Biochemist: The target is the ubiquinol-cytochrome C chaperone from Caulobacterales.

Target sequence: MEAIGDRLFEIVARSRDKFVMGPMSDPAEARLRAGVTRFFMAVAWISADAELARRKLRGDKPKAFMCAFLQKMHQEVRRVQIAVEPSCTDDEIWRMLFDDASLYSRVLQEAATQQPDDVLLAAGLRWFDERSLFNFASAEAYGESIAALTIGAAIPPQIVAVFEMMRVDGTGRTGSS

Starting minibinder: DDVIEAYDEFLDRLLELQRKALKAFLSATPDERFEIAKEYKKEIKELMDEYFENHGGGDGPDSSYDIFKRIFFDPR

The two are predicted to dock like this:
């Protein structure tokens, strides 16, 4: 119960760490780290919210769980975003979390609708477009396709990891061992 | 052993496939690059199917696209 928000974030942190290896002191790497963190955080939040809704979990325990996860998300997004914009306020970080969840819910729905056979590529390309990240901007179009496919390919497995974590730890305290 | 390590292992394998694809891509003609991307898509699908067989079973949907569609096409 107490650690589920930390464990959900650890799933996001694995996505972040695999895709961003450069130092935070490099402005381009700081922007990439913040962008990747925010993207996979939004996916994790959307996933957790959908899983609670699917399981029809209501009341104080699910609310406390989501509150703790939201606080953890705010803390971790703030940590990466301050490297990009040191003057960012806590209220601006909250706004970013909500705006990201709304944006990426819509963007991923659009990608799945418009290009169902290539949804992973479409999702990855929309991520690059929405963030204007330049680590891949100088690459040839095909190199950008490989990077976009890779980002997109992590989305469904992260969703499954969130669902599985919530099934084991977030709602089933009686299922330990 | 747990959910996080299984996901981490998936990501390691995905990035290994990416490195191989990028390495081939850098020495390739435009036509060869299209085929490299196509093969990469196939390898990704196989890796994802393996992951979902081992971690999405029981109460989950049958494929990654079923999960994706449910959340992003038809959220409840």
């Amino acid at each position: 119960m107490e650690a589920i928000g930390d464990r959900l974030f650890e799933i996001v942190a694995r996505s972040r760490d695999k895709f961003v290896m450069g130092p935070m002191s490099d402005p381009a790497e700081a922007r990439l780290r913040a962008g990747v963190t925010r993207f996979f955080m939004a996916v994790a939040w959307i996933s957790a919210d959908a899983e609670l809704a699917r399981r029809k979990l209501r009341g104080d325990k699910p609310k406390a769980f989501m509150c703790a996860f939201l606080q953890k998300m705010h803390q971790e997004v703030r940590r990466v975003q301050i490297a990009v914009e040191p003057s960012c306020t806590d209220d601006e970080i909250w706004r970013m979390l909500f705006d990201d969840a709304s944006l990426y819910s819509r963007v991923l729905q659009e990608a799945a609708t418009q290009q169902p056979d290539d949804v992973l590529l479409a999702a990855g390309l929309r991520w690059f477009d929405e963030r204007s990240l330049f680590n891949f901007a100088s690459a040839e179009a095909y190199g950008e396709s490989i990077a976009a496919l890779t980002i997109g390919a992590a989305i469904p497995p992260q969703i499954v990891a969130v669902f599985e974590m919530m099934r084991v730890d977030g709602t089933g305290r009686t299922g330990s061992s | 052993d747990d959910v996080i390590e299984a996901y981490d292992e998936f990501l390691d394998r995905l990035l290994e496939l990416q490195r191989k694809a990028l390495k081939a891509f850098l020495s390739a003609t435009p036509d060869e690059r299209f085929e490299i991307a196509k093969e990469y898509k196939k390898e990704i699908k196989e890796l994802m199917d393996e992951y979902f067989e081992n971690h999405g079973g029981g109460d989950g949907p049958d494929s990654s696209y079923d999960i994706f569609k449910r959340i992003f096409f038809d959220p409840r």

Structural biologist: Every structure and outcome here is a computed prediction, untested by experiment.

Biochemist: Does changing the binder's Arg70 to Tyr favour binding or disfavour it?

Structural biologist: The prediction disfavours it, so the starting design remains the current lead. Arg70, in the third helix, lies near the target's Arg54. Tyrosine removes that pairing of like charges but finds no lasting contact of its own. Relieving repulsion ought to help, so the contacts leave the decline unexplained.

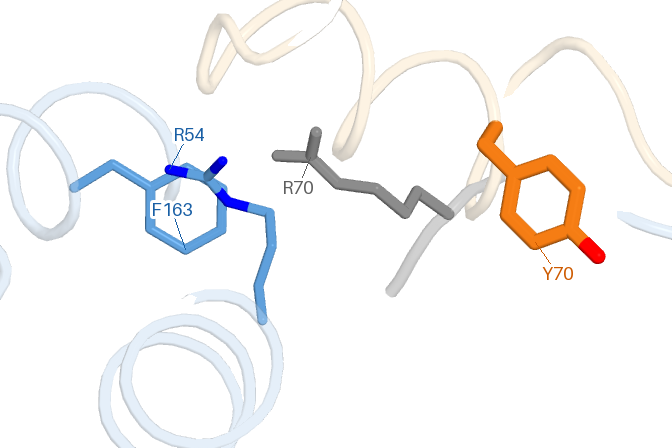
Arg70 to Tyr beside the target's Arg54 and Phe163, with the old side chain gray, the new one orange and target residues blue. These views use one predicted model apiece and draw its polar contacts as dashes; the text follows the consensus of the predictions, so the two can differ.

Biochemist: Would Ala37 to Val be worth keeping?

Structural biologist: Not especially; predicted binding barely changes, and the lead stands. Both side chains only graze the target's Ile146 and Leu149 from the second helix. Elsewhere, the binder's Ser64 gains contact with the target's Phe163 and Glu164, to no evident benefit.

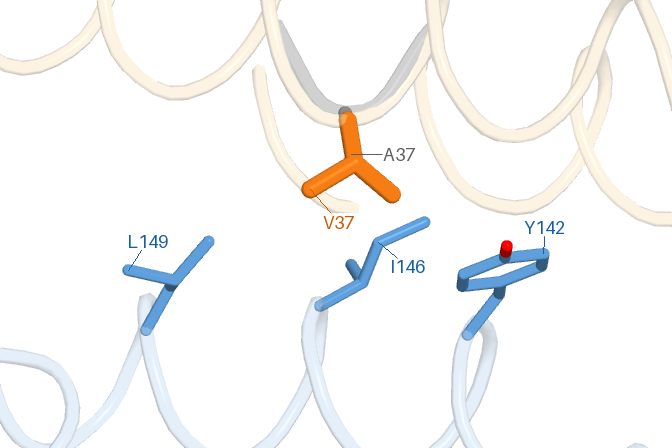
Ala37 to Val near the target's Tyr142, Ile146 and Leu149.

Biochemist: Is Tyr7 to Asp beneficial, detrimental or neutral?

Structural biologist: Severely detrimental in the model, so it is dropped. From the first helix, Tyr7 lies against the target's Ile11, Arg14, Pro157, Gln158 and Ala161 and hydrogen-bonds to Ser15. With aspartate, the binder cannot be placed reliably. A short, charged side chain probably cannot fill the space the ring occupies.

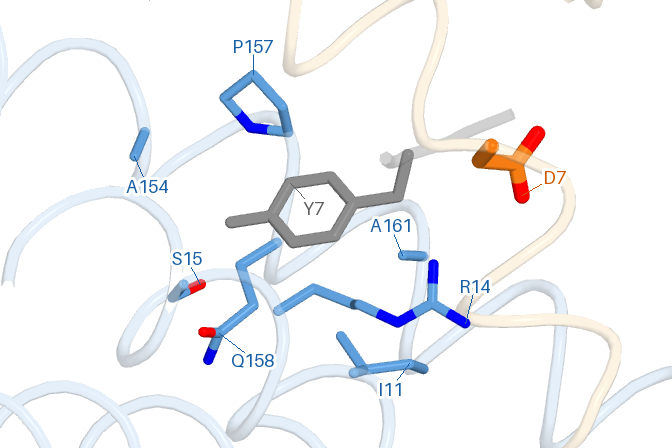
Tyr7 to Asp, laid onto the earlier pose, among the target's Ile11, Arg14, Ser15, Pro157, Gln158 and Ala161.

Biochemist: Do Leu14 to Val, Gln18 to Met, Tyr65 to Leu and Ile67 to Val together compromise recognition of the target?

Structural biologist: Yes, predicted recognition suffers badly, and the lead stays. In the lead, Leu14 rests on the target's Thr150 and Ala153, Gln18 hydrogen-bonds to Thr150, Tyr65 meets Leu120, and Ile67 brushes Phe163. The variant has no dependable binding arrangement. Valine has less reach than leucine, and methionine lacks glutamine's hydrogen-bonding amide, but no single change can be blamed.

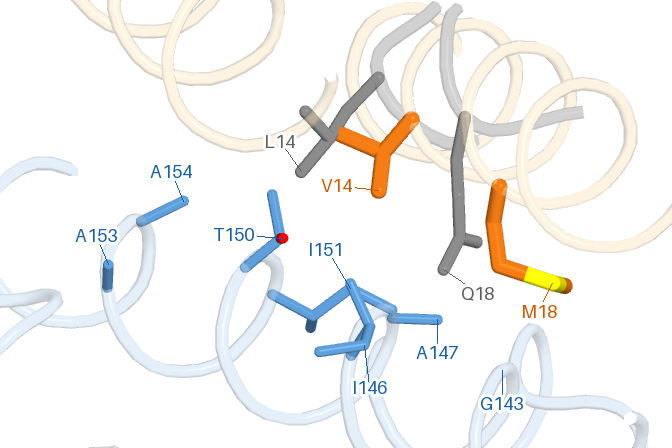
Gln18 to Met and Leu14 to Val beside the target's Ile146, Thr150, Ala153 and Ala154.

Biochemist: Does combining Leu15 to Met, Asp59 to Phe, Tyr65 to Ser and Ile67 to Val favour binding?

Structural biologist: It does in the prediction, and this variant becomes the current lead. Met15 keeps leucine's contacts with the target's Lys18 and Phe19. In a loop where Asp59 had no steady partner, Phe59 reaches the target's Val160 and Phe163. Ser65 gives up the target's Leu120 and skims Pro116, while Val67 settles against its Pro156, Ile159 and Val160.

The binder's Arg70 also gains a salt bridge to the target's Glu51, though Ile71 and Phe72 lose their contacts with the target's Phe163 and Ile159, respectively. Better coverage of this hydrophobic patch may explain the gain, but the credit belongs to the set: Val67 is also in the previous variant.

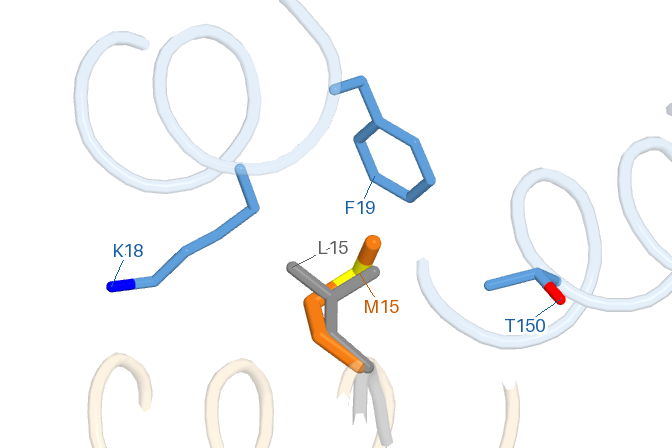
Leu15 to Met beside the target's Lys18, Phe19 and Thr150.

Biochemist: Would Phe72 to Asn be worth adopting?

Structural biologist: No, predicted binding declines, and we keep the lead. Phe72, in the third helix, lies against the target's Ser105, Leu108 and Gln109, whereas asparagine only brushes Gln109. Other contacts come and go, but the likely cost is replacing a broad nonpolar ring with a small polar group.

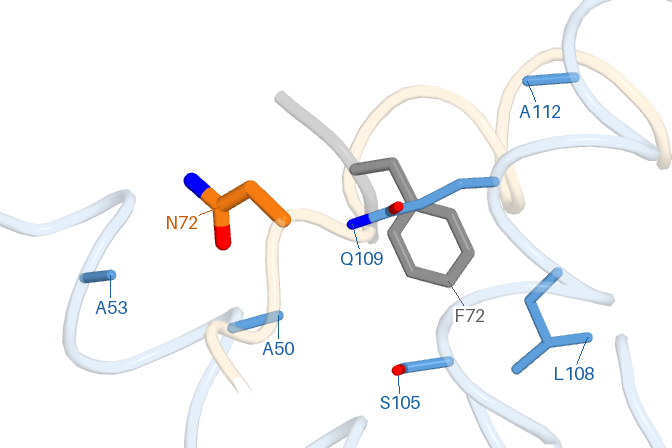
Phe72 to Asn near the target's Ser105, Leu108, Gln109 and Ala112.

Biochemist: How would you label Asp8 to Pro?

Structural biologist: Strongly detrimental, as computed, and it is discarded. Asp8 forms salt bridges with the target's Arg14 and Lys18; with proline, no trustworthy complex emerges. Proline removes the charge and lacks the backbone hydrogen that the first helix needs, so either effect could be responsible.

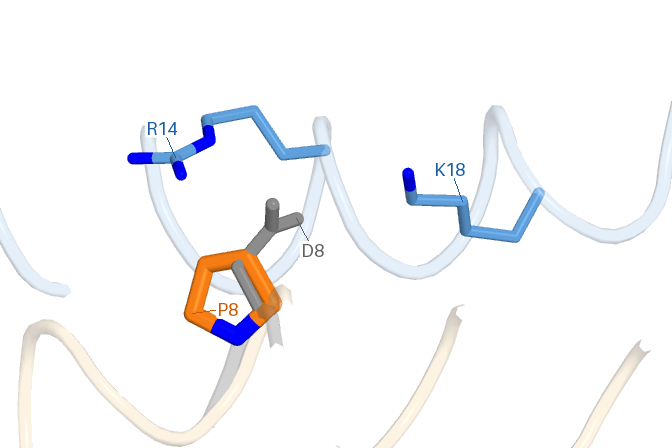
Asp8 to Pro facing the target's Arg14 and Lys18.

Biochemist: Does Ile4 to Leu compromise recognition?

Structural biologist: No, modelled recognition is essentially unaffected, and the lead keeps Ile4. Near the start of the first helix, both side chains touch the target's Glu10 and Met165, with leucine trading Arg14 for Ile11. Either hydrophobic shape seems to fit.

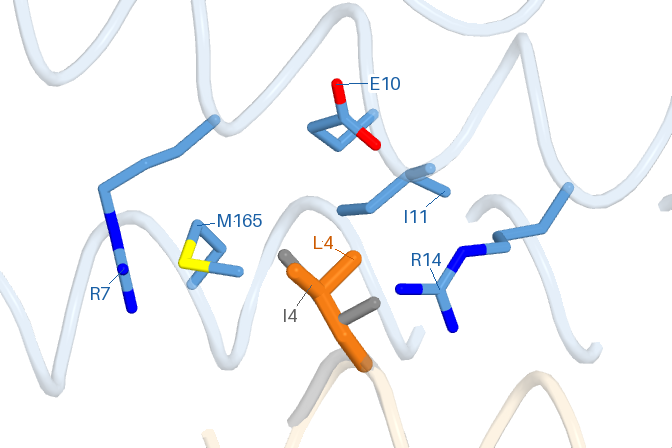
Ile4 to Leu among the target's Arg7, Glu10, Ile11, Arg14 and Met165.

Biochemist: Does Gly58 to Asn favour binding or disfavour it?

Structural biologist: Neither, the prediction suggests, so glycine stays. Neither residue makes a lasting contact from this loop, which probably explains the tolerance. The binder's Phe73 picks up the target's Ala112 and Thr113 without a clear advantage.

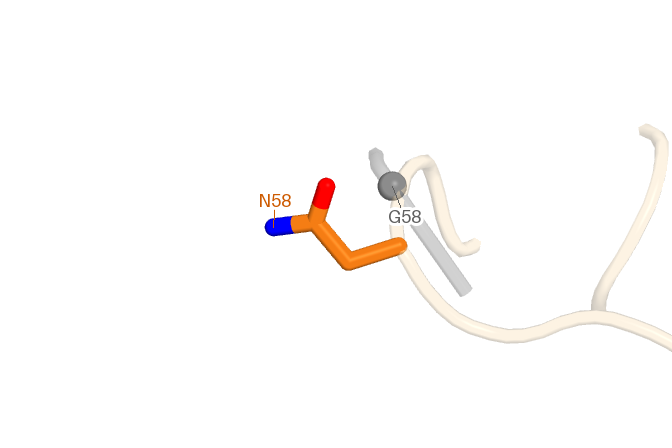
Gly58 to Asn, with no target residue close enough to be drawn.

Biochemist: If Phe52 to Trp were adopted, would it be worth keeping?

Structural biologist: No, predicted binding falls sharply, and the lead is unchanged. Phe52, in the second helix, sits against the target's Pro156, Pro157 and Val160. With tryptophan, the binder's placement becomes uncertain. The larger ring system may be too bulky for this spot.

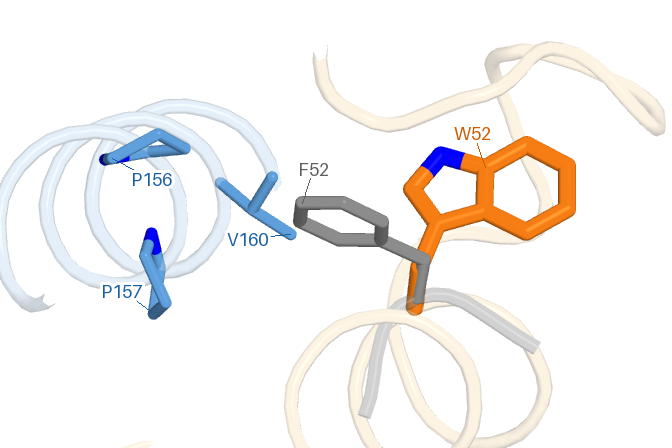
Phe52 to Trp beside the target's Pro156, Pro157 and Val160.

Biochemist: Beneficial, detrimental or neutral: Phe25 to Leu?

Structural biologist: Neutral in the model, so Phe25 is retained. Late in the first helix, it covers the target's Tyr142, Gly143 and Ile146, while leucine reaches only Tyr142. The lost contacts apparently contribute little at this end of the interface.

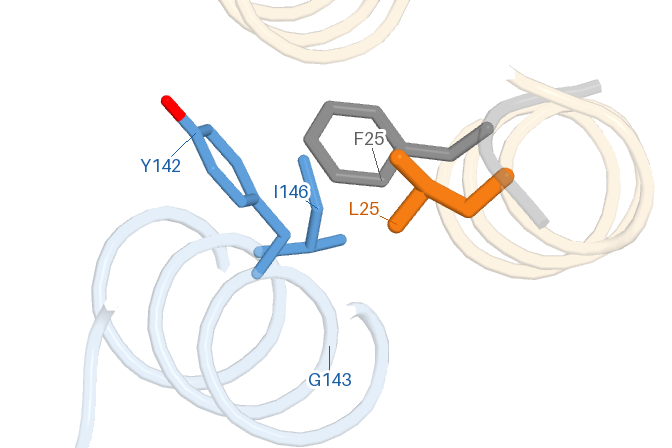
Phe25 to Leu near the target's Tyr142, Gly143 and Ile146.

Biochemist: Is recognition compromised by Leu11 to Phe, Gly57 to Asn, Lys69 to Arg and Arg76 to Pro together?

Structural biologist: Yes, heavily in the prediction, and none is carried forward. Leu11 lies along the target's Arg14 and Lys18; phenylalanine instead meets Ser15, Lys18, Phe19, Phe40 and Ala154. Position 57 loses a glancing contact with the target's Glu164, while positions 69 and 76 have no steady partner before or after. The binder's Val67 also loses the target's Pro156. Phe11 touches more of the target, yet the variant fares far worse, and the contacts don't reveal why.

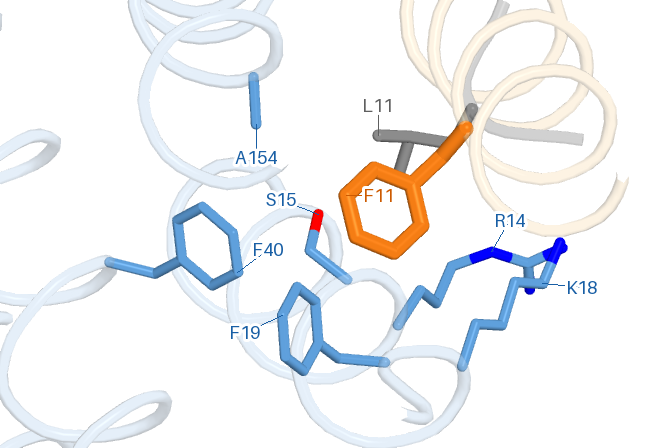
Leu11 to Phe among the target's Arg14, Ser15, Lys18, Phe19, Phe40 and Ala154.

Biochemist: Do Tyr7 to Met, Phe10 to Leu, Leu22 to Val and Phe68 to Tyr jointly favour binding or disfavour it?

Structural biologist: The model strongly disfavours them, so the lead holds. There, Tyr7 hydrogen-bonds to the target's Ser15, Tyr7 and Phe10 both contact Pro157, and Leu22 meets Ile146. Phe68 nestles among the target's Leu108, Ala112, Val119, Leu120, Ile155 and Pro156. The variant yields no credible placement. Losing the Tyr7 ring again is a plausible cause, as is putting a hydroxyl into Phe68's nonpolar surroundings, but the effects cannot be separated.

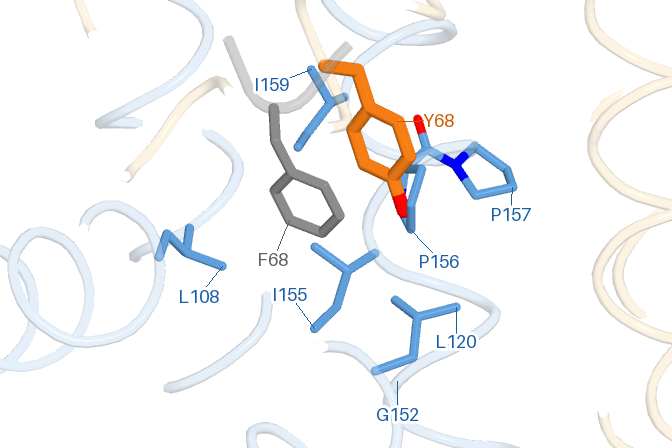
Phe68 to Tyr, laid onto the earlier pose, among the target's Leu108, Leu120, Ile155, Pro156 and Ile159.

Biochemist: Would Ile71 to Val be worth keeping?

Structural biologist: Yes, predicted binding improves, making this the current lead. Ile71, in the third helix, touches the target's Ala50 and Ile159. Valine keeps Ile159 and exchanges Ala50 for Ile46, Ser47 and Phe163. The binder's Phe68 also gains the target's Ala123, while Phe59 loses the target's Val160. The shorter side chain may let this helix sit more snugly.

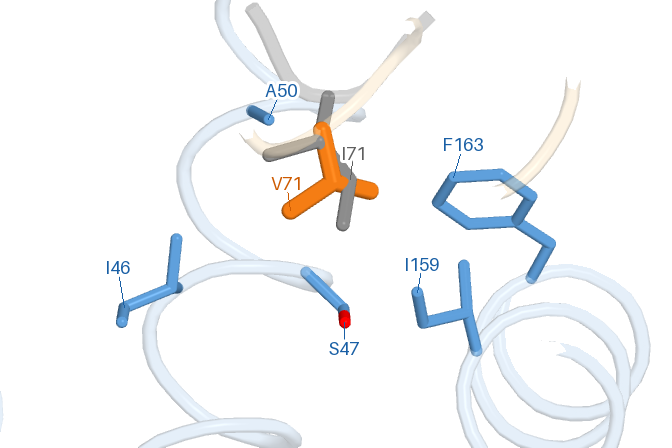
Ile71 to Val among the target's Ile46, Ser47, Ala50, Ile159 and Phe163.

Biochemist: Which label fits Val3 to Ile?

Structural biologist: Neutral, as predicted, so Val3 stays. Both side chains contact the target's Ala161, Glu164 and Met165 from the start of the first helix, and the extra carbon finds no new partner. Small shifts elsewhere bring no net gain.

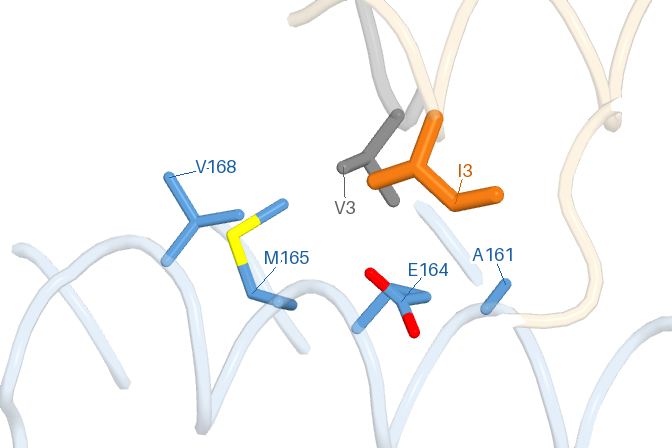
Val3 to Ile beside the target's Ala161, Glu164, Met165 and Val168.

Biochemist: Which design comes out best overall?

Structural biologist: The one carrying Leu15 to Met, Asp59 to Phe, Tyr65 to Ser, Ile67 to Val and Ile71 to Val. It is predicted to bind better than the start, with a confidently modelled interface.

Final sequence: DDVIEAYDEFLDRLMELQRKALKAFLSATPDERFEIAKEYKKEIKELMDEYFENHGGGFGPDSSSDVFKRVFFDPR

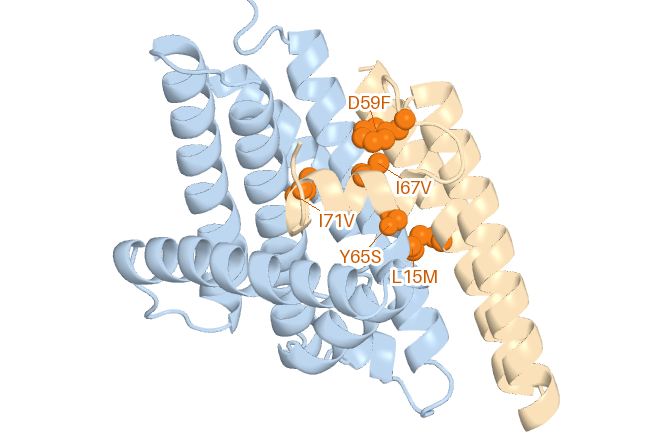
The whole final complex, with the target pale blue, the binder pale orange and side chains that differ from the start as orange spheres.

Biochemist: What does this target want from a binder?

Structural biologist: The predictions favour broad hydrophobic coverage, closely fitted in size. On the first helix, they favour Tyr7, with its ring by the target's Pro157 and its hydroxyl at Ser15, and acidic Asp8 facing the target's Arg14 and Lys18. On the second, Phe52 suits the target's Pro156, Pro157 and Val160. On the third, they favour aromatic Phe72 against the target's Leu108 and compact Val71 between its Ile46 and Phe163. Phe59, Val67 and Phe68 extend the nonpolar surface, and Leu14 and Gln18 meet the target's Thr150, though none of these is tested alone.

Positions 3, 4, 25, 37 and 58 tolerate the modest substitutions tried. The predictions argue against small polar residues in place of Tyr7 or Phe72, proline at 8, tryptophan at 52 and tyrosine in place of Arg70. Extra contacts alone do not guarantee better predicted binding.